Designing a minibinder against Elongin-B

A phenylalanine sat in the middle of this site, offering its backbone to a strand of the binder and its ring to a helix. It belonged to our target, Elongin-B, and facing it was a 65-residue minibinder. The structures and binding outcomes described here all came from a prediction model, and none was measured.

The target sequence: MDVFLMIRRHKTTIFTDAKESTTVYELKRIVEGILKRPPEDQRLFKDDQILEDSKTLGDCGFTNQTARPQAPATIGLAFRINDDVFEQLRIDSFSTPPELPDVMKPQDSGSAASEQGVQ

The starting binder: PPEEEKMRYLIRIVQLYIEGRISEEKFEKLAKRLGFTKFLPIERKKGARYIIFVDDDDEENNNNQ

Computed backbone of the complex, before any changes:
Amino acid sequence: MDVFLMIRRHKTTIFTDAKESTTVYELKRIVEGILKRPPEDQRLFKDDQILEDSKTLGDCGFTNQTARPQAPATIGLAFRINDDVFEQLRIDSFSTPPELPDVMKPQDSGSAASEQGVQ
Amino acid sequence: PPEEEKMRYLIRIVQLYIEGRISEEKFEKLAKRLGFTKFLPIERKKGARYIIFVDDDDEENNNNQ
């Protein structure tokens, strides 16, 4: 079963897919390929809980029902800063976009394909 | 709040792009309209699909990458 994830740290967000059977360690290997930090320098979080390397994402509560493409689950990421210390988990809110209402609103031209005019 | 709406729109355009429902050109255009000027579309590394967004404050002159 596919699970859809956002791995977030500071101002960085990585969208990726994996399997419910993917281990936390394997996910750290994906992060390593992207951010160039080895798994031993990574700590992954579901909410406030550190995820154990040997557990699968399914064991951690990520399922195809709770981690969907339209609503991906968030995994927090913290890096090791020295031999004995990891940084505290910090996920920054997105900056205020310059024109969020204009960018995503339906306009007279109707140029945004994702707008359905609801709500 | 506007930051959460930005996240929701980002999720939606990523979904559409991964599903092949919008072109890469359209995806990049929409991401730029959300204010993301640093992003990498889907790359294949070790068979995984991923998209990276960095929400920098603009006005950075040090991105010579």

That central residue was the target's Phe15. The binder's second strand paired with the target backbone there, while its first helix lay across target Met6, Phe15 and Phe94. Each variant was made from the running best and compared with it.

1. The first variant combined R33K, F53Y and D57E. In the binder's second helix, Arg33 had rested on target Val103, while Asp57 in the third had grazed target Ser95. The binder's strand residue Phe53 had leaned on target Phe15 and shared a backbone hydrogen bond with target Thr13. The variant was expected to be a far weaker binder and was dropped. It could not be placed reliably on the target. Perhaps the tyrosine hydroxyl found no room, but any of the swaps could have been responsible.

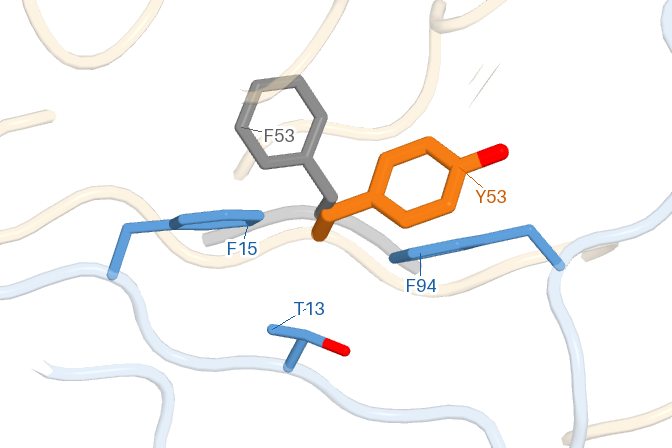
F53Y is shown with target Thr13, Phe15 and Phe94, the old side chain in gray, the new in orange and the target residues in blue. In every panel, a dashed line is a polar contact in that particular model; some don't hold up in repeat predictions, and the text doesn't count them.

2. Next came E5L and M7E, both in the first helix. Binder Glu5 had brushed target Leu100, and binder Met7 had lain against target Met6, Arg8 and Phe94. By the score, this was about even, so the starting design stayed. The leucine settled against target Leu100, while the glutamate kept only target Phe94. A hydrophobic gain may have offset a hydrophobic loss.

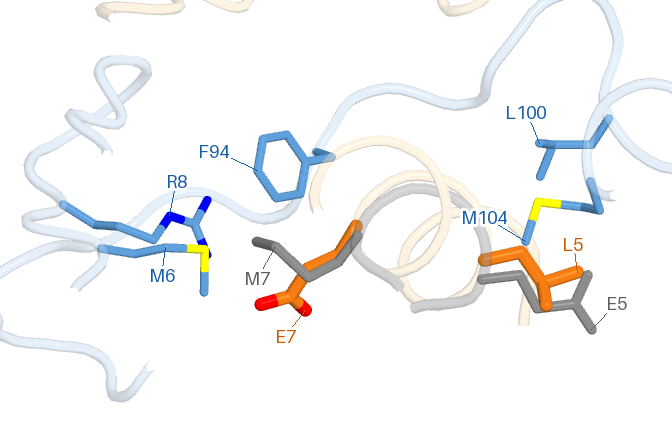
M7E and E5L appear with target Met6, Arg8, Phe94 and Leu100.

3. Q15Y replaced a first-helix glutamine that had met target Pro69 and Gln70, and F53L replaced the strand's ring beside target Phe15. Predicted binding was essentially unchanged, and neither swap was kept. The tyrosine touched only target Pro69. The leucine preserved both the backbone bond and the packing, suggesting that position 53 did not need an aromatic ring.

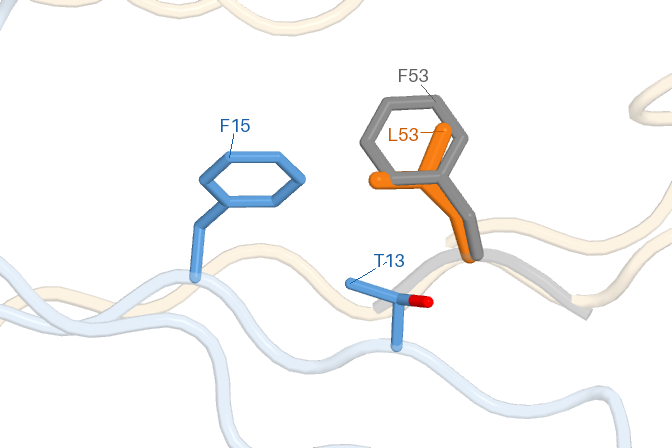
F53L is shown beside target Thr13 and Phe15.

4. E5F, L10F and V14L all fell in the first helix. Binder Glu5 had skimmed target Leu100, binder Leu10 had bridged target Phe15 and Phe94, and binder Val14 had also met target Phe15. This variant was far inferior by the score and was discarded. No dependable arrangement of the complex emerged. Larger side chains at 10 and 14 plausibly crowded the central ring, though neither was tested alone.

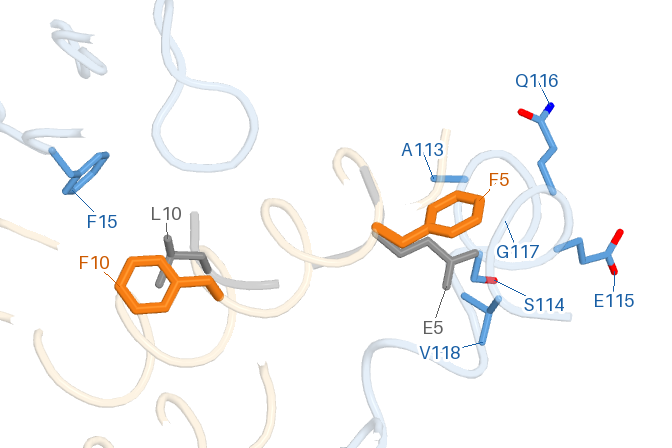
E5F and L10F appear with target Phe15 and the stretch from Ala113 to Val118.

5. I18F changed a first-helix isoleucine with no lasting target contact, and D57P changed the aspartate at the edge of target Ser95. The result was expected to be a stronger binder and became the running best. The new ring reached target Phe4, the proline still only grazed target Ser95, and binder Glu3 gained a hydrogen bond to target Thr96. The ring may have extended the hydrophobic face, or the proline may have stiffened the start of the third helix.

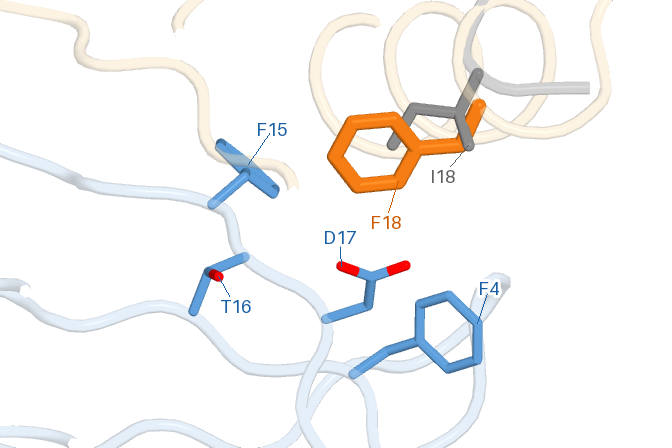
I18F is shown with target Phe4, Phe15, Thr16 and Asp17.

6. Then came Y9R, Q15A and P57D. Binder Tyr9, in the first helix, had pressed on target Met104, binder Gln15 on target Pro69 and Gln70, and binder Pro57 lightly on target Ser95. Inferior by the score, the variant was set aside. The alanine kept both neighbours, but the arginine and aspartate found no steady partner. The binder shifted, bringing its Phe18 onto target Phe15 but losing hydrogen bonds to target Thr96 and the Ser95 side chain, along with packing on target Pro97. That looser hold on the target's loop may explain the decline.

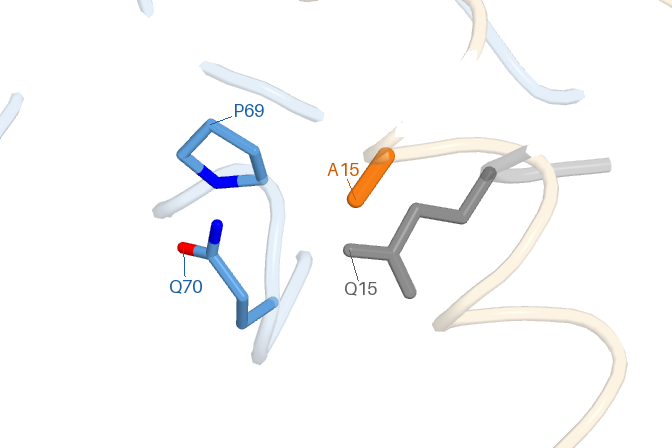
Q15A appears beside target Pro69 and Gln70.

7. This variant carried K6N, M7F and K26R. In the first helix, binder Lys6 had lain on target Phe94 and Pro97 and hydrogen-bonded to both backbone and side chain of target Ser95. Binder Met7 had met target Met6 and Phe94, and binder Lys26, in the second helix, had brushed target Asp108. A far weaker binder was expected, and the running best stood. The asparagine kept only target Pro97, the phenylalanine kept methionine's partners, and the arginine held nothing. Contacts with target Asp17, Thr96 and Met104 also went. A likely cause, though not isolated, was that asparagine was too short to make lysine's hydrogen bonds.

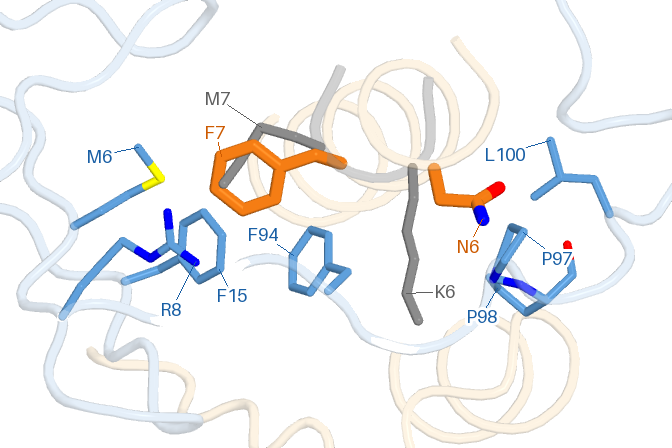
K6N and M7F are shown with target Met6, Phe94, Pro97 and their neighbours.

8. K26Q altered the lysine that had skimmed target Asp108, and F53L again altered the ring on target Phe15. The score hardly moved, and the variant was not adopted. The glutamine made no steady contact and the leucine did the ring's job. Contacts with target Thr96 and Asp17 lapsed elsewhere, which suggested that neither was decisive.

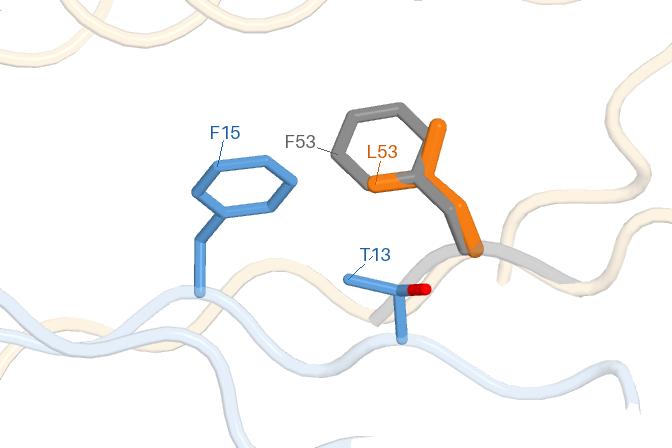
F53L appears with target Thr13 and Phe15.

9. I52V and F53V sat side by side in the strand. Binder Ile52 had touched target Thr12, Ile14 and Ile34, and binder Phe53 had touched target Phe15 while pairing with target Thr13. This variant was superior by the score, and both swaps were carried forward. Binder Val52 kept only target Ile14, binder Val53 kept only its backbone bond, and binder Phe18 now lay on target Phe15. Valine favors strand geometry, so better backbone pairing may have outweighed the lost packing.

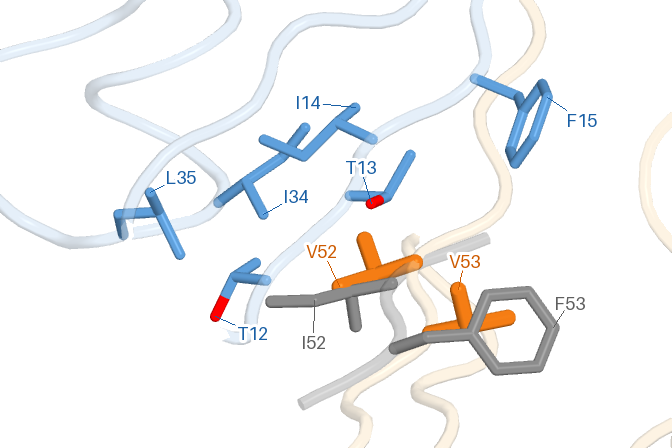
I52V and F53V are shown with target Thr12 through Phe15, Ile34 and Leu35.

10. I51V changed the strand residue whose backbone paired with target Phe15, and D56G changed a loop aspartate resting on target Lys11. The variant was expected to bind about as well as the running best, which stayed. The valine maintained the pairing, while the glycine left the lysine and just reached target Ser95. The backbone bond apparently tolerated either branched side chain.

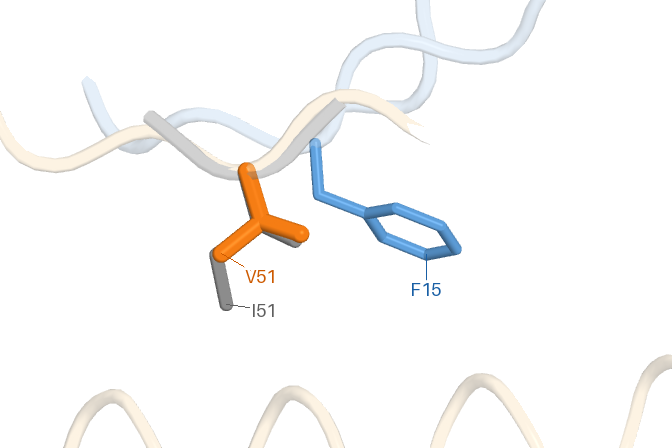
I51V appears next to target Phe15.

11. R33E and K45Q followed. By now binder Arg33 had formed a salt bridge with target Glu99, while binder Lys45, in a loop, had no regular partner. The score called it roughly a tie, and neither swap stayed. The glutamate only brushed target Glu99 and Pro101, and the glutamine remained free. The salt bridge was probably worth little, as is common where water competes for the charges.

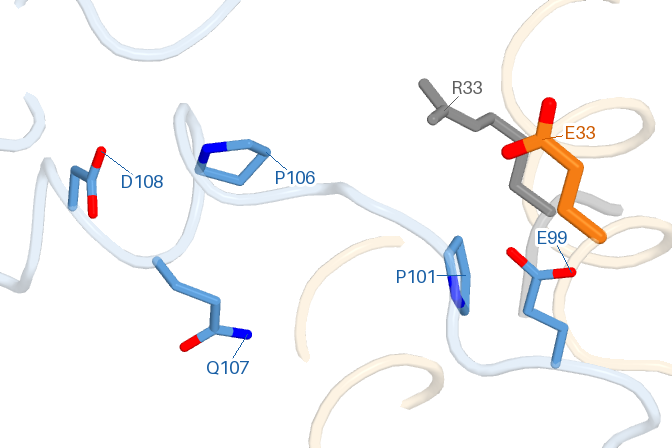
R33E is shown with target Glu99, Pro101 and Pro106 through Asp108.

12. Y50D and V53A returned to the strand. Binder Tyr50 had covered target Thr16, Ile30 and Ile34, and binder Val53 had paired with target Thr13. Predicted binding was much the same, leaving the running best in place. Yet the strand slid by one residue: binder Asp50, Val52, Val54 and Asp56 now paired with target Asp17, Phe15, Thr13 and Lys11, respectively, and the alanine met target Ile14. The new pairing may have compensated for losing binder Arg49's salt bridge and placing a like charge near target Asp17.

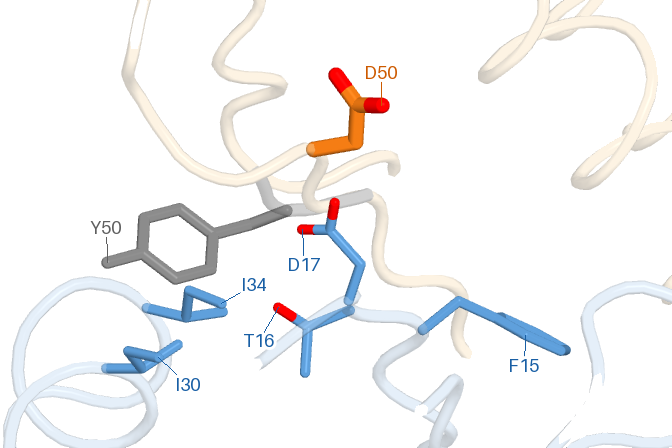
Y50D appears with target Phe15, Thr16, Asp17, Ile30 and Ile34.

13. P1S, K46R and I51V came together. The binder's loop residues Pro1 and Lys46 had made no steady target contact, and its Ile51 had paired with target Phe15. Expected to be a stronger binder, this variant became the running best. The serine stayed free, the arginine grazed target Arg29, and the valine kept the backbone bond. These contacts did not explain the gain, and I51V had brought none when combined with D56G.

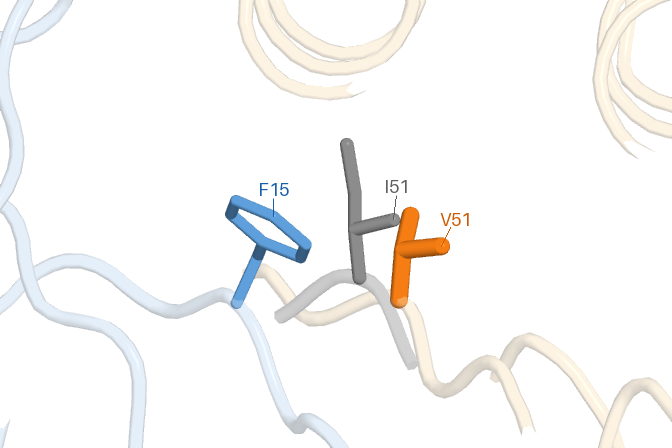
I51V is shown against target Phe15.

14. M7E replaced the methionine lying on target Met6 and Phe94, and E59A replaced a third-helix glutamate with no settled contact. The variant came out about level by the score and was left behind. The alanine stayed clear, and the new glutamate again kept only target Phe94, suggesting that the contact with target Met6 was dispensable.

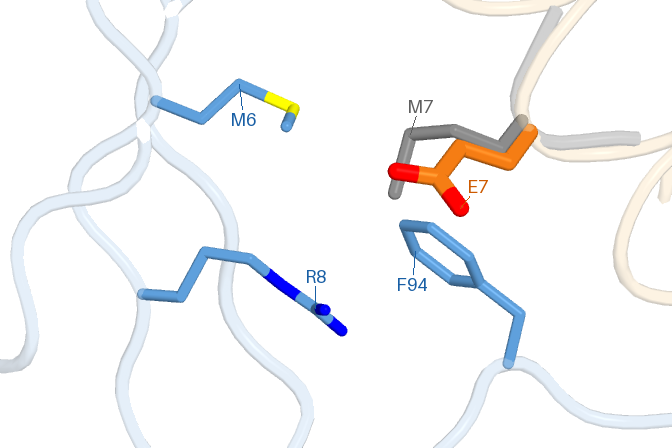
M7E appears with target Met6, Arg8 and Phe94.

15. K26R and P57D were paired next. Binder Lys26 had lightly touched target Gln116 and Val118, and binder Pro57 had rested on target Ser95. No real change in binding was predicted, so nothing was adopted. The arginine found no steady partner, while the aspartate formed a salt bridge with target Lys11, perhaps making up for the proline's lost contact.

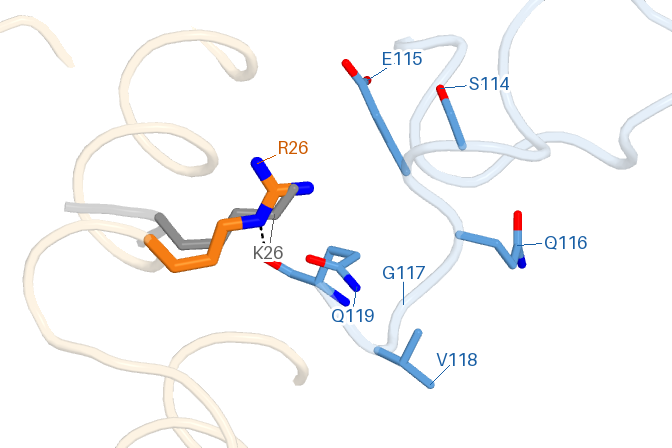
K26R is shown with the target stretch from Ser114 to Gln119.

16. R49K and D55W lay at opposite ends of the pairing. Binder Arg49 had made a backbone hydrogen bond to target Thr16 and a salt bridge with target Asp17. The binder's loop residue Asp55 had paired with target Lys11, touched target Phe94 and hydrogen-bonded to target Ser95. The variant was expected to be a weaker binder and was dropped. The binder shifted, and its Pro2 left target Pro97. Both backbone bonds survived, but the salt bridge did not, and the tryptophan lay on target Lys11, Phe94 and Thr96 without bonding to the serine. Added bulk seemingly could not replace those polar links.

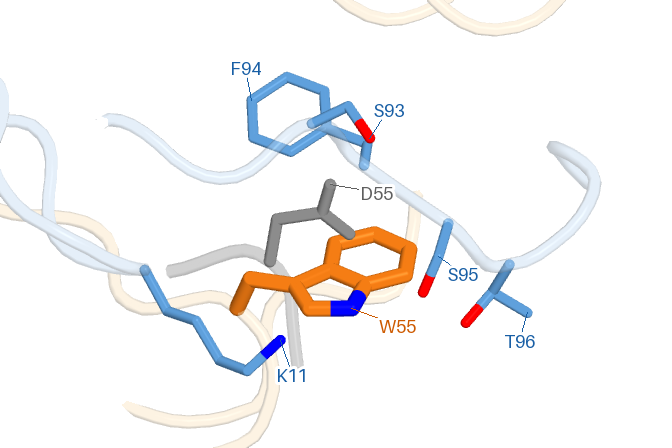
D55W appears with target Lys11 and Ser93 through Thr96.

17. Y9W changed a first-helix tyrosine that now only skimmed target Pro101, and K29N changed a second-helix lysine with no lasting contact. By the score there was little to choose, and the running best remained. The asparagine stayed free, while the tryptophan spread over target Pro101, Val103 and Met104. That stretch may be too mobile to reward extra packing.

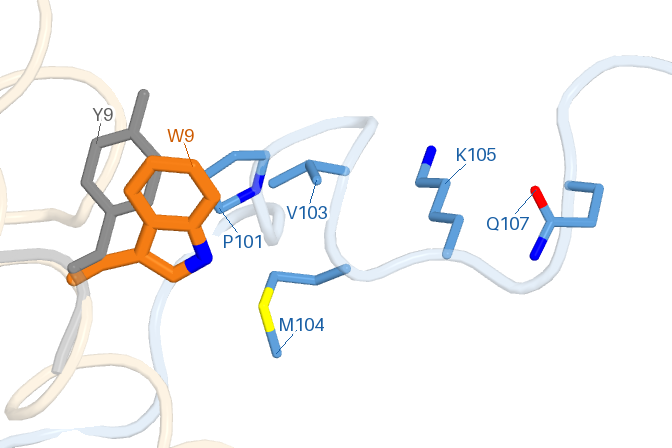
Y9W is shown with target Pro101, Val103, Met104, Lys105 and Gln107.

18. This variant combined K26Q, L34E and D55Y. In the second helix, binder Lys26 had brushed target Gln116 and Val118, and binder Leu34 had brushed target Pro97, Pro98 and Pro101. Binder Asp55 had linked target Lys11, Phe94 and Ser95. The result was inferior by the score and was not kept. Neither new helix residue held a contact. The tyrosine kept the backbone pairing and engaged target Phe94, as did binder Glu3, but the binder moved, and both position 55 and its Lys6 lost their bonds to target Ser95. That loss was a plausible cause, although L34E may have contributed.

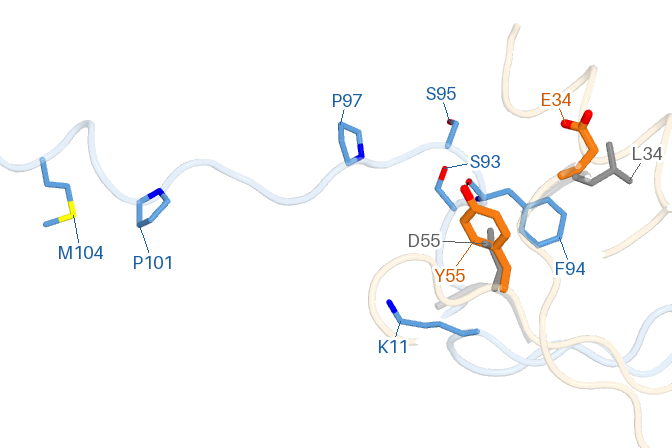
D55Y and L34E appear with target Lys11, Phe94, Ser95, Pro97 and Pro101.

The overall best was variant 13, which carried P1S, I18F, K46R, I51V, I52V, F53V and D57P. It was far superior to the start by the score, and its interface was predicted with confidence.

Its sequence: SPEEEKMRYLIRIVQLYFEGRISEEKFEKLAKRLGFTKFLPIERKRGARYVVVVDDPDEENNNNQ

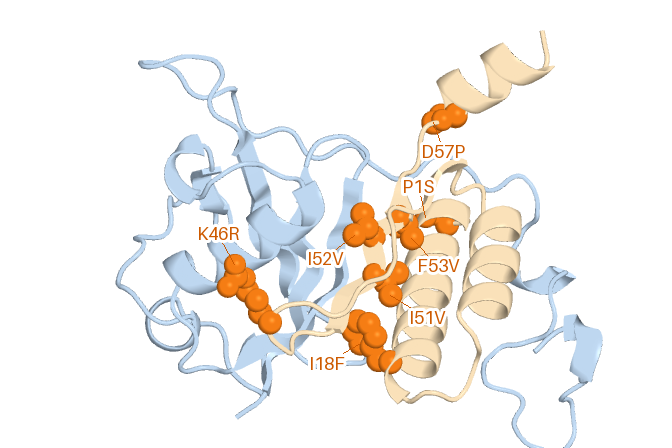
The whole final complex is shown with the target in pale blue, the binder in pale orange and the side chains that differ from the start as orange spheres.

So what did this target want? First, the predictions favored a strand paired with the target's backbone from Lys11 to Phe15. Valines suited binder positions 51 to 53, with Arg49 facing target Asp17 at one end. Second, they favored a hydrophobic helix face around target Phe15, made of the binder's aliphatic Leu10, Ile11 and Val14 and its aromatic Phe18. Third, they favored a long lysine at binder position 6 and a compact aspartate at 55, both lying on target Phe94 and hydrogen-bonding to target Ser95.

The predictions tolerated glutamate at binder position 7 or 33 and gave no clear reward for tryptophan at 9. They went against variants with more bulk at 10 and 14, tyrosine at 53, arginine at 9, a shorter side chain at 6 or an aromatic ring at 55. Because every swap came with others, each of these preferences remained an inference.